Side-chain swaps in an antibody Fv against flavin reductase

The target is flavin reductase from Micromonosporaceae: MEEHLPERPSWDCGKCGEAWPCAIAKVNLSIEYLGGRSALLLYLGIQHWEAFDDYTASGAIPADLHERFLGWVR

The starting Fv, numbered sequentially along each chain: VH: QVQLVQSGAEVKKPGSSVKVSCKASGYTSDYSGISWVRQAPGQGLEYLGYINEVNRLKNYNDKFKGRVTITADKSTSTAYMELSSLRSEDTAVYYCARNDYKDGKSLDQVWGQGTMVTVSS VL: DVVMTQSPLSLPVTLGQPASISCRSSQSSSSIFNPPVYYWFQQRPGQSPRRLIYKASNRDSGVPDRFSGSGSGTDFTLKISRVEAEDVGVYYCMQLFEDTNTFGQGTKLEIK

Backbone model:
């Protein structure tokens, strides 16, 4: 299993450097949570708030942070 | 301990540009955010914009309508703020401020000494 | 555009007495996913600004514990439990909402 996990506090993917969740992380999460959309959304919601806290400690935040973390889930 | 040293005072004519530098010294942090703030004589603080050196996050105050450009050079630990199409109301002290992170924790914010920019004909 | 209104604008205080500075945002609605975040700054005469409080209530290290921040929604307060001579200066609140940072107009704290 590939480890495409977020690095903190940047919230970039630790393996590929793209903004987390990266494309591979999305695939891996979709497989891990197959049949568990509500559980995936809960997990990503927690990660979204962790990221919000990290960014706002530095005094700035990316546009559309919520869409980035949660908006890709169908 | 991080210190921020800004470039020296500038006198500019209307319509020209100014580029203020902000160099960090005595630090090794790999993750930081740099804010730019100005203060006209006798006035309050006004936010100009922000850059994060690691993920290149950039925010600008829309009031300046694209006249502000903020950049960073990680190899020299220097951030820059350029203000174009200068007007007399741009006369102010320009400050940089830096936030660093270590081990998942925010470190104290550090401020530069300020750079006086005077715009006069 | 967001307007940050501080009250009072001028605050004369006797040494050793408490002081309180209020900050109110014109932003009346907040996204439950991107709430506004508040900060407090101090600028002593002739010096660069200094951050005192981040994310409403967290003190930077080296900031004395007589400084505290609190509030919710659009109303936030900086309190100084016992004013000392070194506290003279101008205090600013700042809001981060979405990708925009906005300062209040400032509160000048004076001894006497």
């Amino acid at each position: 299993m590939e480890e495409h996990l977020p690095e903190r506090p940047s919230w970039d993917c630790g393996k590929c450097g793209e903004a987390w969740p990266c494309a591979i992380a999305k695939v891996n999460l979709s497989i891990e949570y197959l049949g568990g959309r509500s559980a995936l959304l809960l997990y990503l919601g927690i990660q979204h708030w962790e990221a919000f806290d990290d960014y706002t400690a530095s005094g700035a935040i990316p546009a559309d942070l919520h869409e980035r973390f949660l908006g890709w889930v169908r | 301990q991080v210190q921020l040293v800004q470039s020296g005072a500038e006198v500019k004519k209307p319509g020209s540009s100014v580029k203020v530098s902000c160099k960090a010294s005595g630090y090794t942090s790999d993750y930081s955010g740099i804010s730019w703030v100005r203060q006209a004589p006798g006035q309050g603080l006004e936010y100009l914009g922000y850059i994060n050196e690691v993920n290149r996050l950039k925010n600008y105050n829309d009031k300046f309508k694209g006249r502000v450009t903020i950049t960073a050079d990680k190899s020299t630990s220097t951030a820059y703020m350029e203000l174009s199409s200068l007007r007399s109301e741009d006369t102010a002290v320009y400050y940089c401020a830096r936030n660093d992170y270590k081990d998942g924790k925010s470190l104290d914010q550090v401020w530069g000494q300020g750079t006086m920019v005077t715009v006069s004909s | 555009d967001v307007v940050m209104t501080q009250s009072p604008l001028s605050l004369p205080v006797t040494l050793g007495q408490p002081a309180s500075i209020s900050c109110r945002s014109s932003q009346s609605s907040s996204s439950i996913f991107n709430p506004p975040v508040y900060y407090w700054f101090q600028q002593r005469p002739g010096q660069s600004p200094r951050r005192l409080i981040y994310k409403a209530s967290n003190r930077d290290s080296g900031v004395p514990d007589r400084f505290s921040g609190s509030g919710s929604g659009t109303d936030f307060t900086l309190k100084i439990s016992r004013v000392e001579a070194e506290d003279v200066g101008v205090y600013y609140c700042m809001q981060l909402f979405e990708d925009t940072n906005t300062f209040g107009q400032g509160t000048k704290l004076e001894i006497k």

All structures and binding changes here are computed predictions, not measurements.

Once phenylalanine in place of light-chain Val37 and isoleucine in place of light-chain Leu96 are in the sequence, predicted affinity is far lower than at the start. Val37 rests against target Phe52 and Thr56, and Leu96 against target Thr56, Gly59 and Ala60. Extra bulk or shifted branching may fit poorly here, but the candidate cannot be placed reliably. The starting design remains the current lead.

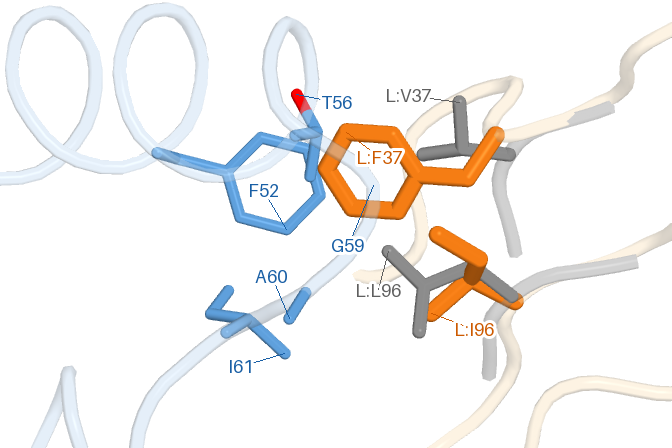
Light-chain Phe37 and Ile96 (orange) and the original valine and leucine (gray) are overlaid in the earlier pose beside target Phe52, Thr56 and Ala60 (blue). Dashes in these pictures mark polar contacts in a single prediction; the text follows the consensus of the predictions, so the two can differ.

The predicted binding change for alanine in place of light-chain Pro35 and phenylalanine in place of light-chain Asp99 is a decrease. Pro35 lies against target Trp49 and Phe52, while Asp99 only grazes target Ile61. The new pose is uncertain, but losing proline could cost both aromatic packing and loop rigidity.

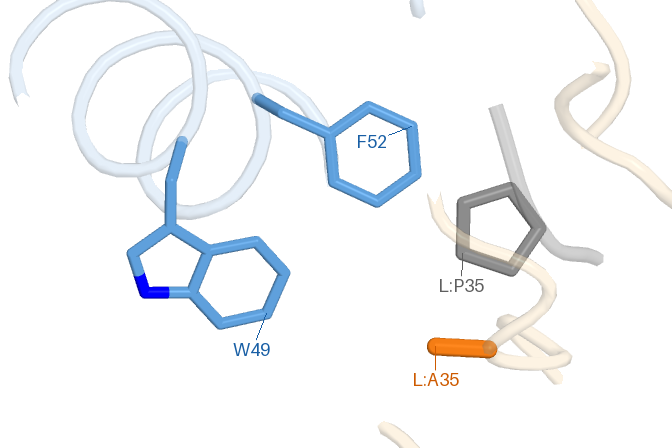
Alanine replaces light-chain Pro35 beside target Trp49 and Phe52.

In silico, glutamine in place of heavy-chain Tyr50 and phenylalanine in place of light-chain Asn34 should lower affinity sharply. Tyr50 hydrogen-bonds to target Ser58 and covers Ala60, a double role glutamine may struggle to fill. Asn34 merely brushes target His48, Trp49 and Phe52, and where either replacement settles is unclear.

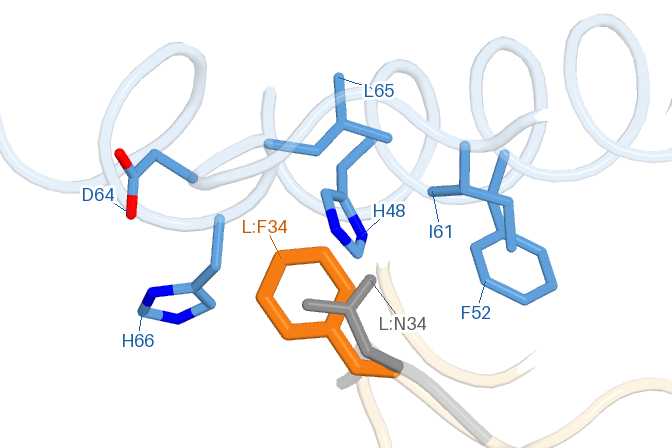
Phenylalanine replaces light-chain Asn34 near target His48, Phe52 and His66.

Should the binder carry glycine in place of heavy-chain Val54 and glutamate in place of heavy-chain Ser106, its affinity is expected to rise. Position 54 stays at the fringe of target Ser10 and Asp12, but the longer glutamate packs against target Ala57, which serine scarcely reaches. Heavy-chain Tyr50 gains contacts with target Ser58 and Gly59. These gains may outweigh the hydrogen bonds lost to the target backbone at Asp53, Asp54 and Thr56. This candidate becomes the current lead.

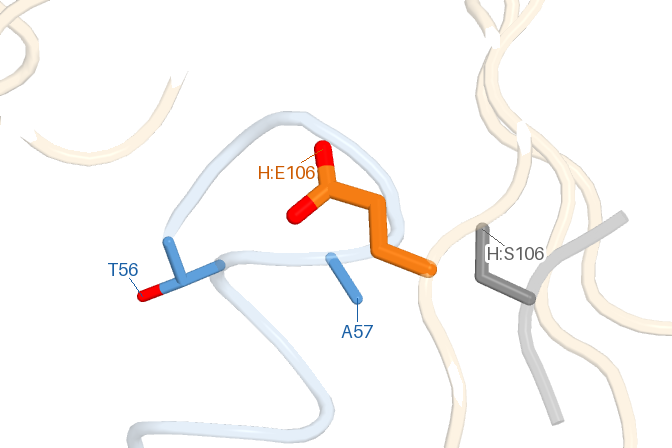
Glutamate replaces heavy-chain Ser106 beside target Thr56 and Ala57.

Carrying threonine in place of heavy-chain Arg56 and leucine in place of light-chain Glu98, the binder is predicted to bind less well than the current lead. Threonine loses arginine's salt bridge to target Asp12 and its hydrogen bond to the Gly17 backbone. Leucine keeps the contacts with target Ile61 and Ala63 and removes a negative charge near Asp64, so the missing arginine seems the likelier cause.

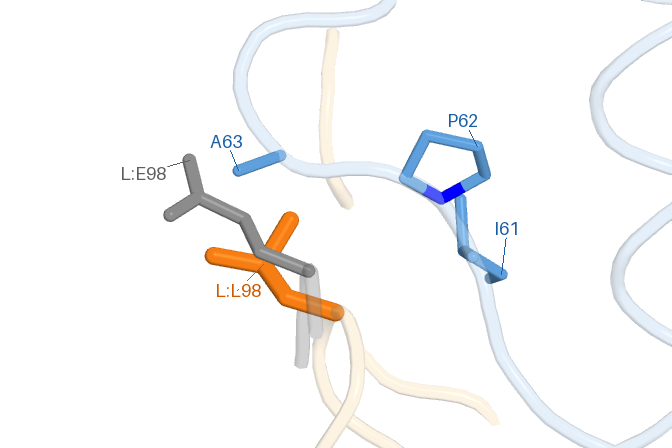
Leucine replaces light-chain Glu98 beside target Ile61, Pro62 and Ala63.

Once serine in place of light-chain Lys55 and phenylalanine in place of light-chain Leu96 are present, modelled affinity is much lower. Both original residues touch target Thr56, and Leu96 also meets target Ala60 and Ile61. A rigid ring may crowd this turn, though no dependable pose confirms it.

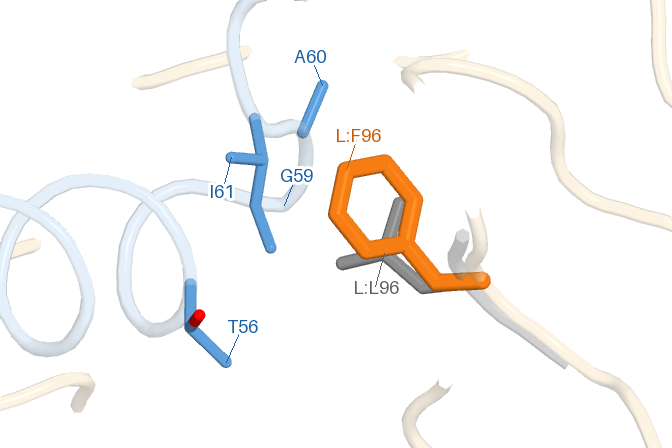
Phenylalanine in place of light-chain Leu96 is overlaid on the earlier pose near target Thr56, Ala60 and Ile61.

By computation, serine in place of light-chain Phe33 and tyrosine in place of light-chain Leu96 should weaken binding greatly. Phe33 leans on target His66 and hydrogen-bonds through its backbone to target His48. The new contacts are unresolved, but serine probably offers too little packing surface, and tyrosine may be too large.

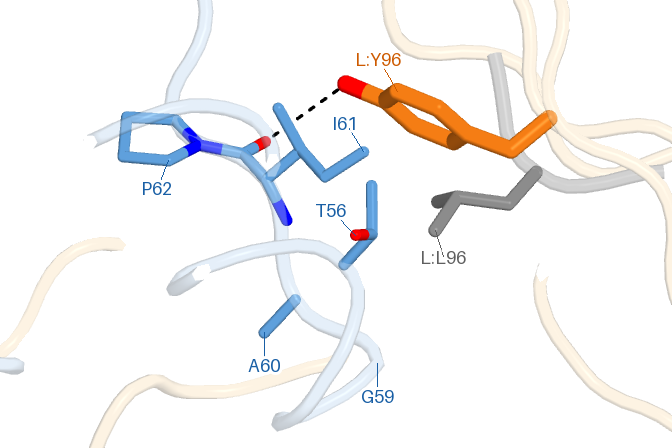
Tyrosine replaces light-chain Leu96 near target Thr56, Ala60 and Ile61.

Should the binder carry threonine in place of heavy-chain Asn99 and isoleucine in place of light-chain Pro35, its predicted affinity falls steeply. Asn99 hydrogen-bonds to the backbone of target Ala57 and sits against Ser58. Threonine may not reach as far, and isoleucine lacks the ring that proline lays on target Trp49 and Phe52. Without a reliable pose, both explanations are tentative.

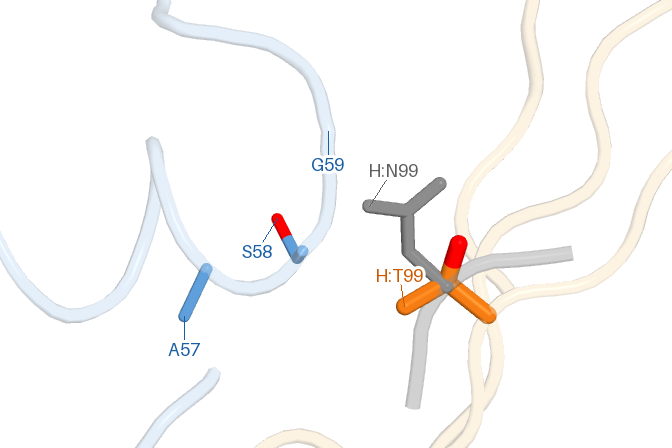
Threonine replaces heavy-chain Asn99 beside target Ala57, Ser58 and Gly59.

The computed binding change for aspartate in place of heavy-chain Tyr31 and isoleucine in place of light-chain Leu96 is a large decrease. Aspartate puts a charge where a ring covers target Pro9 and Ser10, and isoleucine reshapes the side chain facing target Thr56, Ala60 and Ile61. Either could hurt, and the resulting arrangement is uncertain.

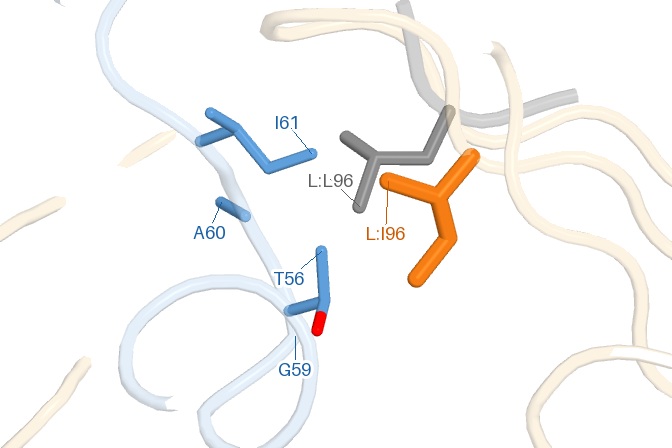
Isoleucine replaces light-chain Leu96 near target Thr56, Ala60 and Ile61.

Carrying alanine in place of heavy-chain Tyr31 and glutamine in place of light-chain Asn101, the binder improves in predicted binding. Alanine gives up most of the packing on target Pro9 and Ser10, and glutamine, like asparagine, only skims target Gly59. Light-chain Leu96 gains contact with that glycine, while heavy-chain Tyr101 loses a hydrogen bond to target Asp54. The contacts do not explain the gain, but both swaps pass into the current lead.

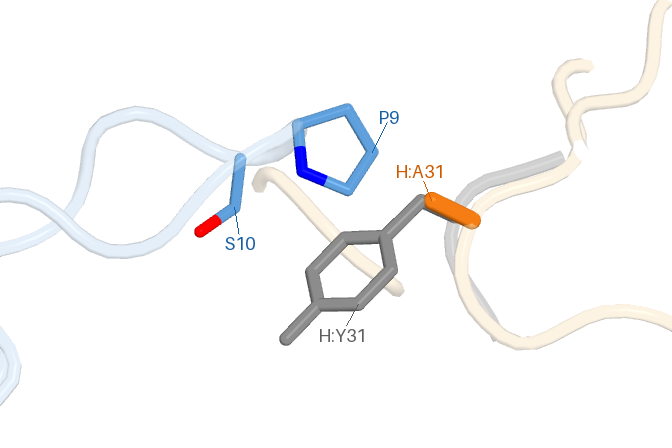
Alanine replaces heavy-chain Tyr31 beside target Pro9 and Ser10.

Once tryptophan in place of heavy-chain Ala31 and valine in place of light-chain Pro35 are introduced, expected affinity is far lower. Tryptophan may overfill the space by target Pro9, and valine may disturb the fit against target Trp49 and Phe52. No trustworthy pose separates these possibilities.

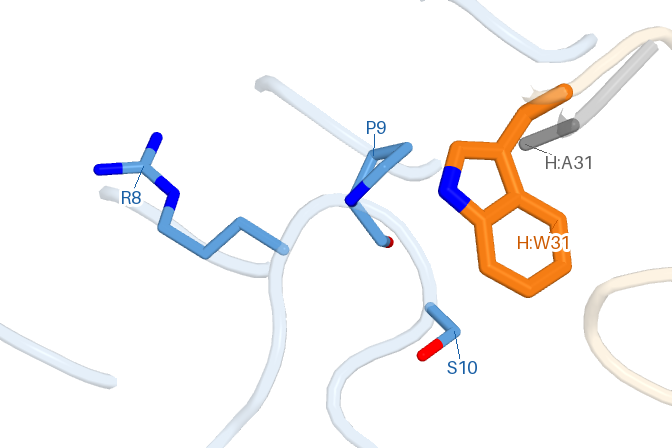
Tryptophan replaces heavy-chain Ala31 near target Arg8, Pro9 and Ser10.

The modelled binding change for lysine in place of light-chain Tyr39 and tryptophan in place of light-chain Leu96 is a steep drop. Tyr39 now hardly reaches target Thr56, whereas Leu96 nestles against target Gly59, Ala60 and Ile61. The candidate's placement is doubtful, but crowding by tryptophan or an unpaired lysine charge could be responsible.

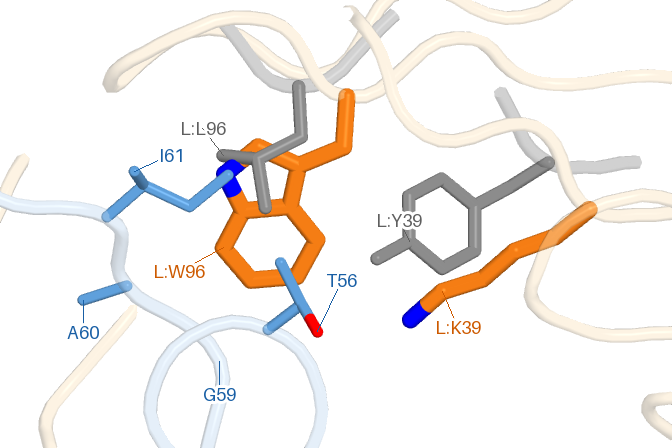
Tryptophan and lysine replace light-chain Leu96 and Tyr39 near target Thr56, Gly59 and Ile61.

In silico, leucine in place of both heavy-chain Asn99 and light-chain Tyr39 should reduce affinity severely. The heavy-chain leucine loses the packing on target Ser58 and only grazes Ala57, while the light-chain leucine makes no lasting contact. Heavy-chain Tyr101 loses packing on target Pro9 and Asp54, as does heavy-chain Glu106 on target Ala57. This suggests a loosened heavy-chain loop, which a salt bridge from light-chain Lys55 to target Asp53 does not offset.

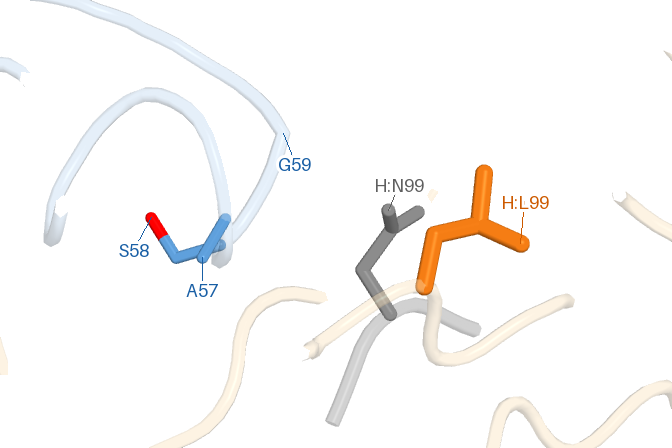
Leucine replaces heavy-chain Asn99 beside target Ala57, Ser58 and Gly59.

Should the binder carry tyrosine in place of heavy-chain Ala31 and serine in place of light-chain Asp99, its affinity is predicted to rise. Tyrosine restores packing on target Pro9 and Ser10. Serine keeps the backbone-to-backbone bond with target Ile61 and adds a hydrogen bond to that backbone through its hydroxyl, a donor aspartate lacks. Heavy-chain Leu57 also gains contact with this isoleucine. Either swap may help, and both join the current lead.

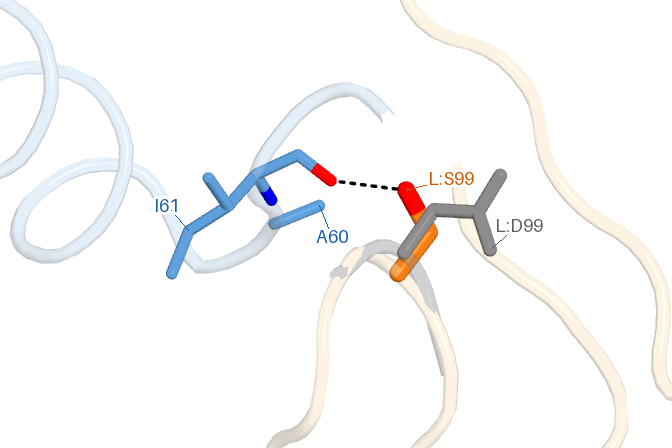
Serine replaces light-chain Asp99 beside target Ala60 and Ile61.

Carrying isoleucine in place of heavy-chain Tyr101 and tryptophan in place of light-chain Glu98, the binder has weaker computed binding than the current lead. Isoleucine retains packing on target Pro9 and Ala57 and adds Asp54, while tryptophan adds target Pro62. However, heavy-chain Tyr50 loses a hydrogen bond to target Ser58, and light-chain Leu96 and Ser99 each lose a contact with target Ile61. The new packing seems to come at their expense.

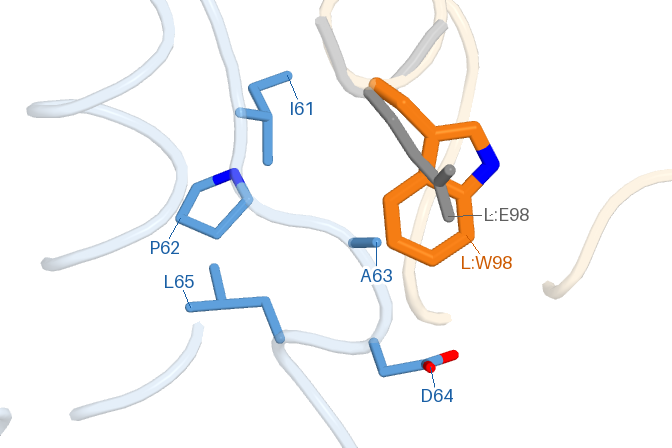
Tryptophan replaces light-chain Glu98 near target Ile61, Pro62, Ala63 and Asp64.

Once aspartate in place of heavy-chain Tyr50 and asparagine in place of light-chain Tyr39 are in the sequence, predicted affinity is much lower. Tyr50 spans target Ser58, Gly59 and Ala60 and hydrogen-bonds to the serine, while Tyr39 only brushes target Thr56. A short, charged aspartate is unlikely to cover the same stretch, although the new geometry is uncertain.

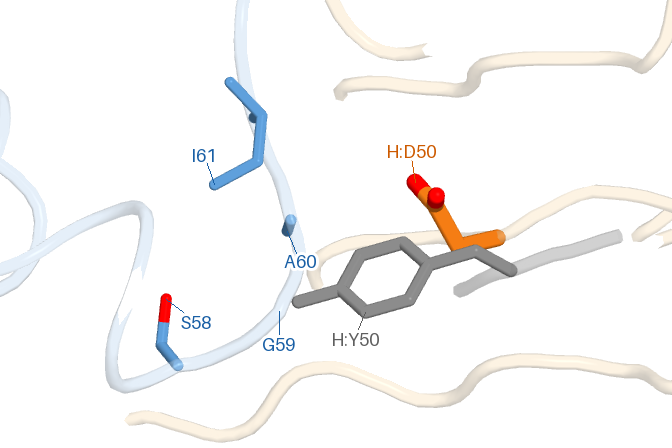
Aspartate replaces heavy-chain Tyr50 beside target Ser58, Gly59 and Ala60.

The current lead is therefore the best design overall, with far better predicted binding than the start. It carries heavy-chain Gly54 and Glu106 and light-chain Ser99 and Gln101, with heavy-chain Tyr31 restored.

Its sequence: VH: QVQLVQSGAEVKKPGSSVKVSCKASGYTSDYSGISWVRQAPGQGLEYLGYINEGNRLKNYNDKFKGRVTITADKSTSTAYMELSSLRSEDTAVYYCARNDYKDGKELDQVWGQGTMVTVSS VL: DVVMTQSPLSLPVTLGQPASISCRSSQSSSSIFNPPVYYWFQQRPGQSPRRLIYKASNRDSGVPDRFSGSGSGTDFTLKISRVEAEDVGVYYCMQLFESTQTFGQGTKLEIK

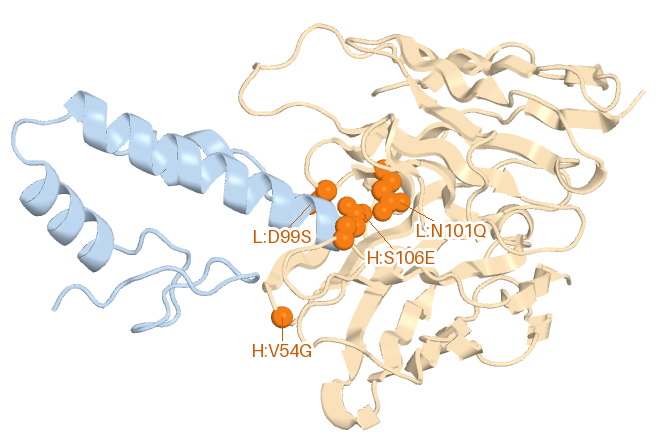
The final complex shows the target in pale blue and the binder in pale orange, with side chains that differ from the start as orange spheres.

The predictions favor a binder that closely follows the target's helix and the loop after it, from His48 to Ile61. Because the swaps come in pairs, each position's role is an inference. Heavy-chain Tyr50 supplies a ring and a hydroxyl at target Ser58 to Ala60, supported by the small, polar heavy-chain Asn99. Light-chain Leu96 fits the same turn, and every candidate with isoleucine or an aromatic there fares far worse. Compact, nonpolar light-chain Pro35 and Val37 suit the helix face around target Phe52, while light-chain Phe33 offers a ring to target His66.

At the edges, the predictions favor a positive heavy-chain Arg56 opposite target Asp12, a small hydrogen-bond donor at light-chain position 99, and enough reach at heavy-chain position 106 to meet target Ala57. Heavy-chain position 31 appears to accept tyrosine or alanine. The changes to avoid are added bulk at snug nonpolar sites, loss of the light-chain proline at position 35, and extra packing that costs hydrogen bonds to target Ser58 and Ile61.